Student: The target is a glutaredoxin domain-containing protein from Acidobacteriota: MSADEREPTTRRSDATERVPVTLYVVPGCPLCAQARAWLKQHRVSYVERDVANDFGALRTMYRLTRQPLVPVFERAGRALVRPSAQELTEFLL

The starting binder is an antibody Fv: VH: QVQLLESGGGLVQPGRSLRLSCAASGFTLSDQYMHWVRQPPGKGLEWVSGSSGSGSTTVYADSVKGRFTISRDSAKNSLHLQMNSLRVEDTALYYCAKDGFGDGFGGAGFPFFDIWGQGTMVTVSS VL: AIRMTQSPSSLSASVGDRVTITCRASQSISEKLNWYQQKPGKAPNLLIYAADLLMSGVPSRFSGSGSGTDFTLTISSLQPEDFATYYCQQGYSTPATFGGGTKVEIK

Structure prediction before any mutation:
Amino acid sequence: MSADEREPTTRRSDATERVPVTLYVVPGCPLCAQARAWLKQHRVSYVERDVANDFGALRTMYRLTRQPLVPVFERAGRALVRPSAQELTEFLL
Amino acid sequence: QVQLLESGGGLVQPGRSLRLSCAASGFTLSDQYMHWVRQPPGKGLEWVSGSSGSGSTTVYADSVKGRFTISRDSAKNSLHLQMNSLRVEDTALYYCAKDGFGDGFGGAGFPFFDIWGQGTMVTVSS
Amino acid sequence: AIRMTQSPSSLSASVGDRVTITCRASQSISEKLNWYQQKPGKAPNLLIYAADLLMSGVPSRFSGSGSGTDFTLTISSLQPEDFATYYCQQGYSTPATFGGGTKVEIK
């Protein structure tokens, strides 16, 4: 049983620690490759969704950002479009 | 504000060359898949060429392959189209356009054109 | 190359009318169909991508539908600024190709 399941009264900032990160990409995207590299370097677990070939993913990204631009980082219903490294650190770490 | 501005059009004789430029402001071209799209006077739209953000992948319509070369100048934040062996059929308003996803690799993407310049006119006539 | 057949080639309509434009692909293009508006002397303006996703700032009276080979652009209540030529475009395979356009004119 994980530590996140032990105490529902934990401060709100801990509630997102186990929520997976989703990275929205298109194939062959150099900025998406940089995004992957950043996540791997910082040992952040994530799942990828290809919005050019998975229209469920494209519709989800559209609801989150209202724009088609990739890469997009999403966690717990909040999303950043093409964030800087500093923005990613504040968002995910 | 995001803007694309084409230049370099003109009147030339068949068999001659022209070089078109597209200056981008408000965004970095090397982050964006870019396209040339043309429109003959009074007619519809025809895709001409595309280039990945790095310039490492380029694609061309069959009608221009071997005659036109798409390229970039990252220092000037500009896209170019070198047009050689021009034909009367190449007469058109030439638009520079941005891919809506921003960047992608070749045919793996889904091109749609979210930002367009106002175009530069190329007339090929004897 | 994938051929895109747009119909009608032109139509006349009044302000307030519901307008429907169709686009048919020569083969399935999944949902990789886009719609553009072009006014005289201006560049095309992207309205809809991926069959039914509205670009930011596009009025909600514009809607798209379809998948596979048959696609529709609908303007639910035509406004004076909507008199323009509309183009569909497939992004499924290279080369990207456009329909022949539909000119929407004042009746």

Where do they meet?

Tutor: The site includes a loop from Val26 to Cys29, a helix bearing Phe55, Leu58, Arg59 and Tyr62, and a loop around Pro68. The heavy chain (HC) reaches across it with CDR-H3, while CDR-L1 and CDR-L2 of the light chain (LC) face the helix. Residues without a chain label are the target's, and numbering is sequential along each chain. All structures and binding changes here are computed predictions, with no laboratory measurement behind them.

Student: The first step is LC Tyr49 to Ser. This framework tyrosine rests against Tyr62 and Pro68. What happens?

Tutor: Predicted binding is far weaker, and no reliable pose emerges. Serine is probably too small to replace a ring that spans two target side chains. The starting design remains our reference, the best so far, on which each step builds.

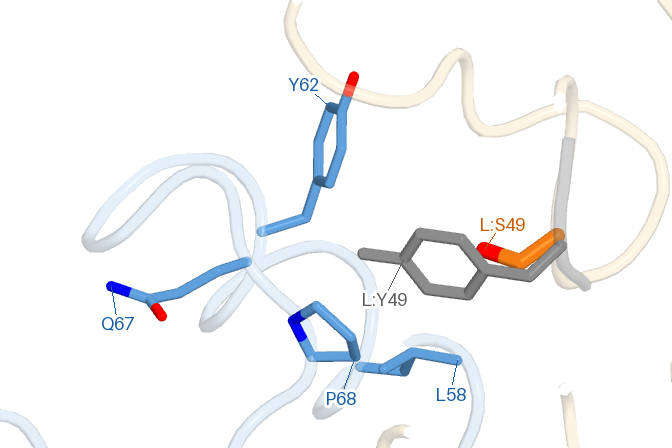
LC Tyr49 to Ser is overlaid on the earlier pose, with the old side chain gray, the new one orange, and target Leu58, Tyr62, Gln67 and Pro68 blue. Dashes in these pictures mark polar contacts in a single prediction; the text counts only contacts that most of the models share.

Student: What about HC Phe101 to Glu with LC Leu54 to Ile? The phenylalanine touches Val26, Val51, Ala52, Leu58 and Pro68, and shares a backbone hydrogen bond with Val70. The leucine's backbone bonds to Tyr62.

Tutor: The pair makes predicted binding much weaker, leaving the pose uncertain. A charge in that hydrophobic pocket is the likelier cause, though this step cannot separate the mutations.

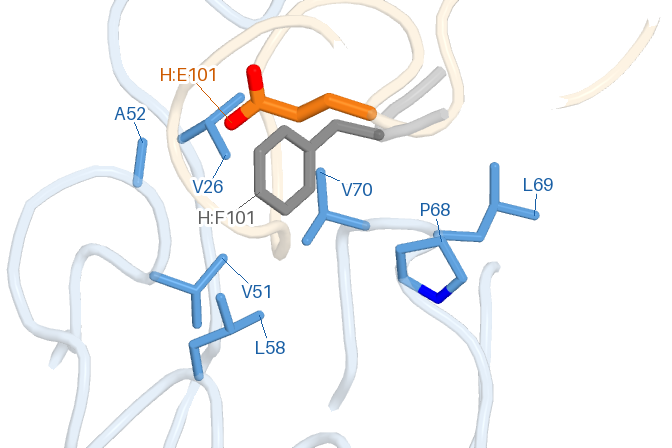
HC Phe101 to Glu is overlaid on the earlier pose among target Val26, Val51, Leu58 and Pro68.

Student: And HC Phe110 to Ile with LC Leu53 to Thr? The former lies against Phe55, the latter against Leu58 and Tyr62.

Tutor: Again predicted binding is far weaker, with no dependable placement. Both mutations shrink nonpolar side chains facing the helix, so either could cost packing.

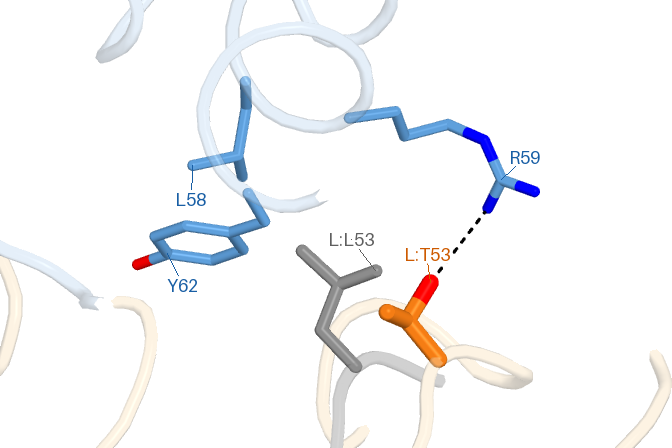
LC Leu53 to Thr appears beside target Leu58, Arg59 and Tyr62.

Student: Suppose the only mutation is HC Phe101 to Lys, in that pocket between Val26 and Pro68.

Tutor: Predicted binding is much weaker, and the complex has no settled pose. Here the position is isolated, which suggests that the pocket needs a nonpolar occupant and cannot compensate for a buried charge.

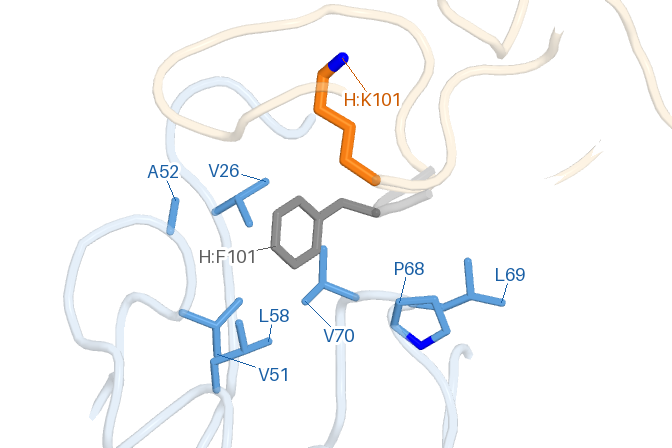
HC Phe101 to Lys is shown among target Val26, Val51, Leu58 and Pro68.

Student: How does LC Leu53 to Ile fare, where leucine meets Leu58 and Tyr62?

Tutor: It gives far weaker predicted binding and no trustworthy pose. Isoleucine matches leucine in size but branches closer to the backbone, so shape seems to matter beyond hydrophobicity.

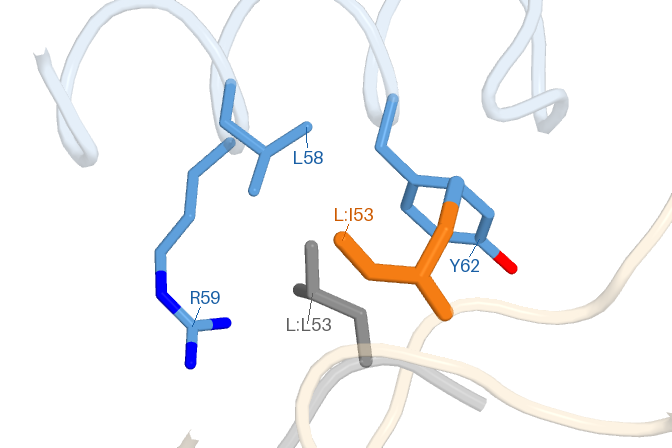
LC Leu53 to Ile is drawn with target Leu58, Arg59 and Tyr62.

Student: Next is LC Glu31 to Ala. The glutamate touches Phe55 and forms a salt bridge with Arg59.

Tutor: Predicted binding is weaker. Alanine still reaches Phe55, but the salt bridge disappears and HC Phe110 loses its own contact with Phe55. Either loss may contribute.

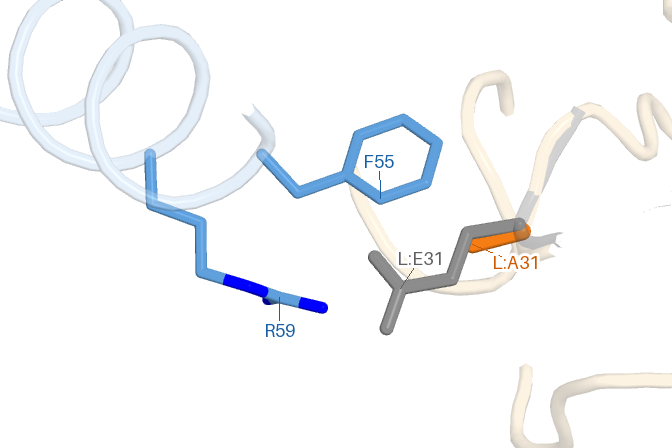
LC Glu31 to Ala appears with target Phe55 and Arg59.

Student: What of HC Ala108 to Arg with LC Asp52 to Glu? The alanine sits against Pro27, and the aspartate pairs with Arg59.

Tutor: Predicted binding is stronger, and both mutations enter the reference. LC Glu52 keeps the salt bridge and adds contact with Phe55, while LC Glu31 gives up its bridge to Arg59. HC Arg108 finds no consistent partner. Glutamate's extra reach may help, but neither mutation can take the credit alone.

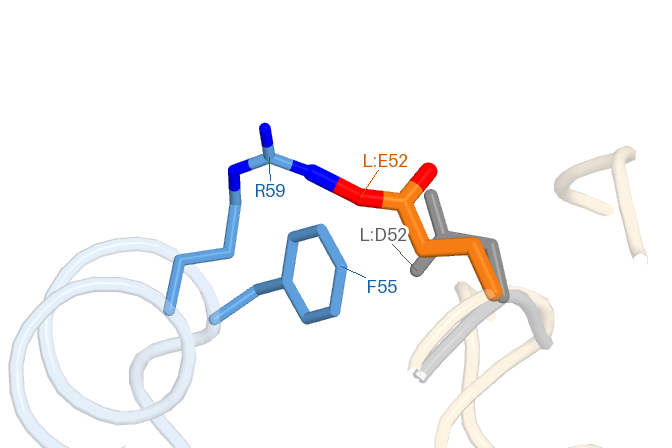
LC Asp52 to Glu is shown beside target Phe55 and Arg59.

Student: Then comes LC Glu31 to Lys, where the glutamate now touches only Phe55.

Tutor: This makes predicted binding stronger, and it is kept. Lysine lies against Phe55 but brings a positive charge near Arg59, so the contacts do not explain the gain. Perhaps the acid is dispensable once LC Glu52 alone pairs with Arg59, and lysine offers a long chain for packing that alanine lacks.

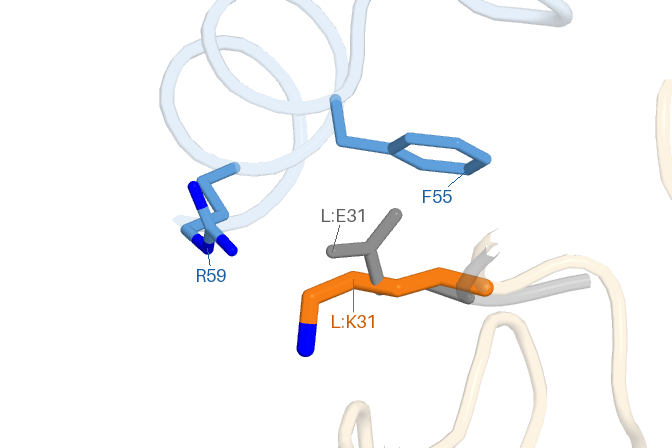
LC Glu31 to Lys is drawn near target Phe55 and Arg59.

Student: And HC Lys98 to Arg, at the base of CDR-H3? The lysine only grazes Leu69.

Tutor: Predicted binding comes out weaker. Arginine also grazes Leu69, and HC Arg108 gains a backbone hydrogen bond to Asn53. However, the bonds from HC Asp31 to Arg82 and HC Phe101 to Val70 vanish, and HC Asp103 leaves Pro30. The bulkier group may shift the loop.

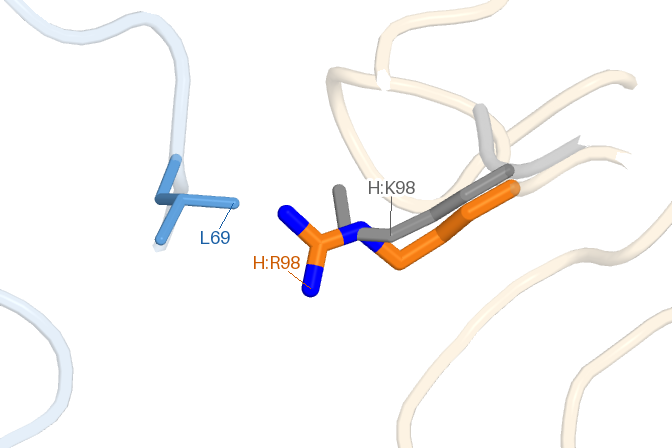
HC Lys98 to Arg appears beside target Leu69.

Student: What does HC Gly102 to Glu do? The glycine lightly brushes Leu69 and Arg82.

Tutor: It leaves predicted binding far weaker, without a reliable pose. Despite the nearby arginine, there may be no room for a side chain, or the loop may need glycine's backbone freedom.

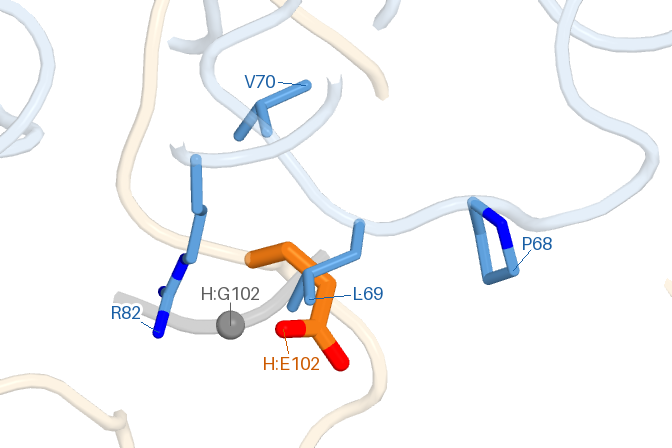
HC Gly102 to Glu is overlaid on the earlier pose near target Pro68, Leu69, Val70 and Arg82.

Student: Next door is HC Asp103 to Gly. The aspartate rests on Pro30.

Tutor: Predicted binding is stronger, so this becomes the reference. Glycine just skims Val26 through Cys29. LC Met55 now meets Pro68, the HC Arg108 backbone bonds to Asn53, and HC Lys98 approaches the like-charged Arg82. Meanwhile HC Asp31 loses its bond to Arg82, and HC Phe101 loses Ala52 and its bond to Val70. Removing the acid may let the loop resettle, but no single contact explains the gain.

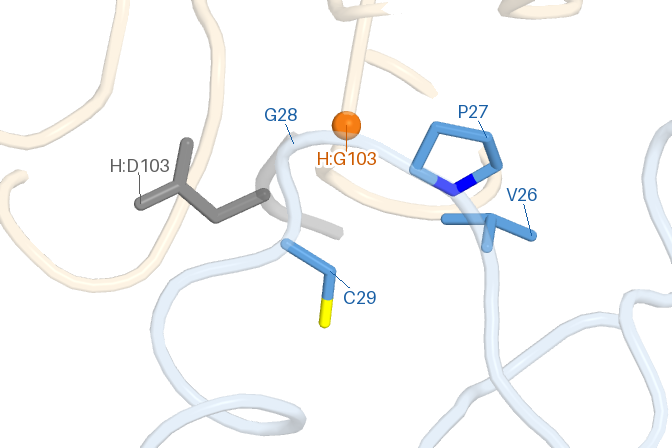
HC Asp103 to Gly is shown by target Val26 through Cys29, with the old binder overlaid on the new pose.

Student: How about HC Phe101 to Tyr with LC Leu53 to Phe? The first now touches Val26, Val51, Leu58 and Pro68, the second Leu58 and Tyr62.

Tutor: Together they make predicted binding much weaker. HC Tyr101 trades Leu58 for Ala52 and Val70, and LC Phe53 adds Arg59. LC Tyr49 gains Leu58, while HC Phe110 loses Ala52. A buried hydroxyl or crowding at the helix could be responsible; added contacts need not mean a better fit.

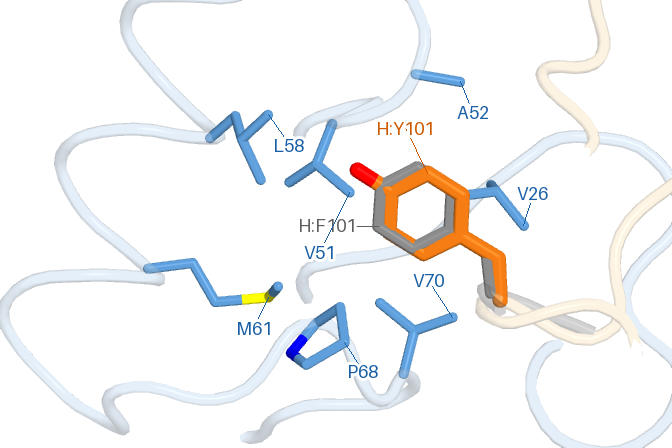
HC Phe101 to Tyr is drawn among target Val26, Val51, Ala52, Leu58, Pro68 and Val70.

Student: And LC Ser30 to Val, where serine is just within reach of Phe55?

Tutor: Predicted binding is essentially unchanged, so the reference keeps serine. Valine makes no lasting contact, suggesting a peripheral position.

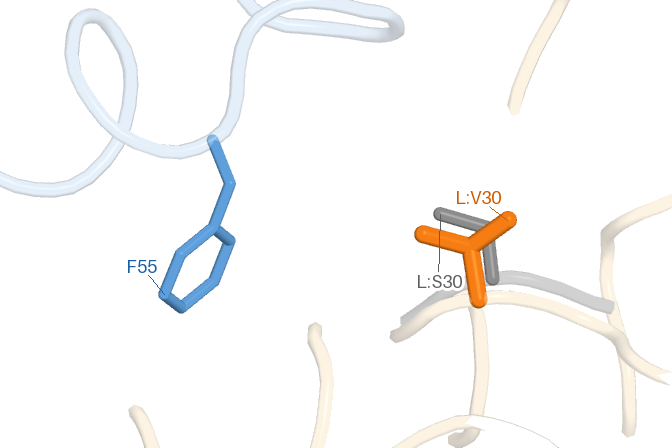
LC Ser30 to Val appears with target Phe55.

Student: What follows from HC Arg108 to Val? The arginine's backbone bonds to Asn53.

Tutor: Weaker predicted binding. Valine has no stable target contact, although HC Phe101 regains Ala52 and HC Lys98 moves away from Arg82. Since the lost bond involves the backbone, arginine may support a loop shape that the branched valine disfavors.

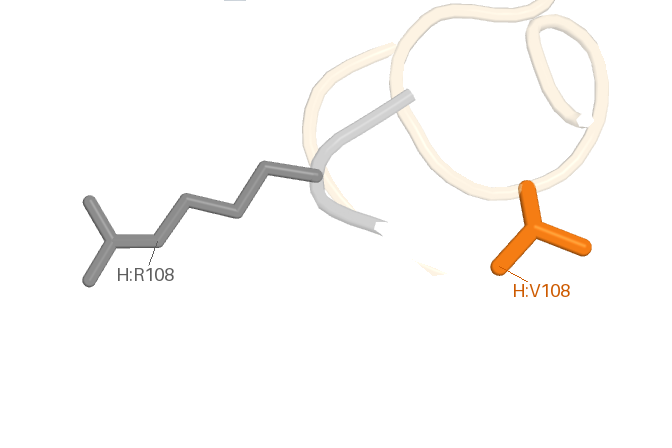
HC Arg108 to Val is shown with the old binder overlaid on the new pose and no target residue close enough to draw.

Student: Consider HC Phe112 to Leu with LC Tyr49 to Glu. Both rings lean on Pro68.

Tutor: Predicted binding is far weaker, and no clear pose remains. Aromatic faces pack well against proline, and this step removes two. Their shares are unknown, though the result agrees with the earlier loss of LC Tyr49 alone.

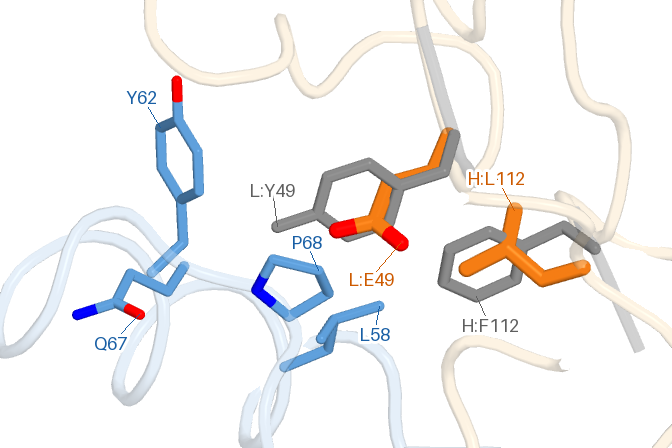
HC Phe112 to Leu and LC Tyr49 to Glu are overlaid on the earlier pose near target Leu58, Tyr62, Gln67 and Pro68.

Student: And HC Asp31 to Lys, in CDR-H1? The aspartate touches the target's Leu31.

Tutor: That makes predicted binding weaker. Lysine keeps the same contact, so packing offers no explanation. Repulsion from Arg82 is one possibility.

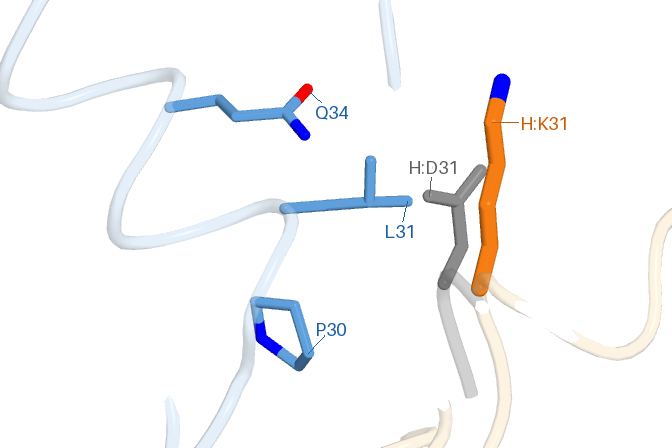
HC Asp31 to Lys is drawn beside target Pro30, Leu31 and Gln34.

Student: Which design is best overall?

Tutor: The one carrying HC Asp103 to Gly, HC Ala108 to Arg, LC Glu31 to Lys and LC Asp52 to Glu. Its predicted binding is far stronger than the starting design's, and its interface is confidently modelled.

Its sequence is: VH: QVQLLESGGGLVQPGRSLRLSCAASGFTLSDQYMHWVRQPPGKGLEWVSGSSGSGSTTVYADSVKGRFTISRDSAKNSLHLQMNSLRVEDTALYYCAKDGFGGGFGGRGFPFFDIWGQGTMVTVSS VL: AIRMTQSPSSLSASVGDRVTITCRASQSISKKLNWYQQKPGKAPNLLIYAAELLMSGVPSRFSGSGSGTDFTLTISSLQPEDFATYYCQQGYSTPATFGGGTKVEIK

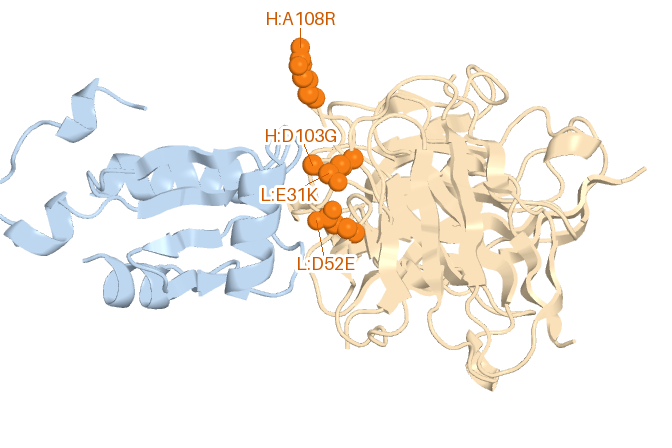
The whole final complex has the target pale blue, the binder pale orange and the mutated side chains as orange spheres.

Student: So what does this target want from a binder?

Tutor: The predictions favor a closely fitted nonpolar core: HC Phe101 in the pocket of Val26, Val51, Leu58 and Pro68, LC Leu53 against Leu58 and Tyr62, and the LC Tyr49 ring on Pro68. HC Phe110 and HC Phe112 add aromatic packing, though neither is tested alone.

Around that core, they favor an acid at LC 52 for Arg59, a long side chain such as LC Lys31 on Phe55, and glycines at HC 102 and HC 103. They also prefer arginine to valine at HC 108, lysine to arginine at HC 98, and aspartate to lysine at HC 31. They argue against charging the pocket, stripping rings from around Pro68, or assuming that a similar hydrophobic side chain fits the helix equally well.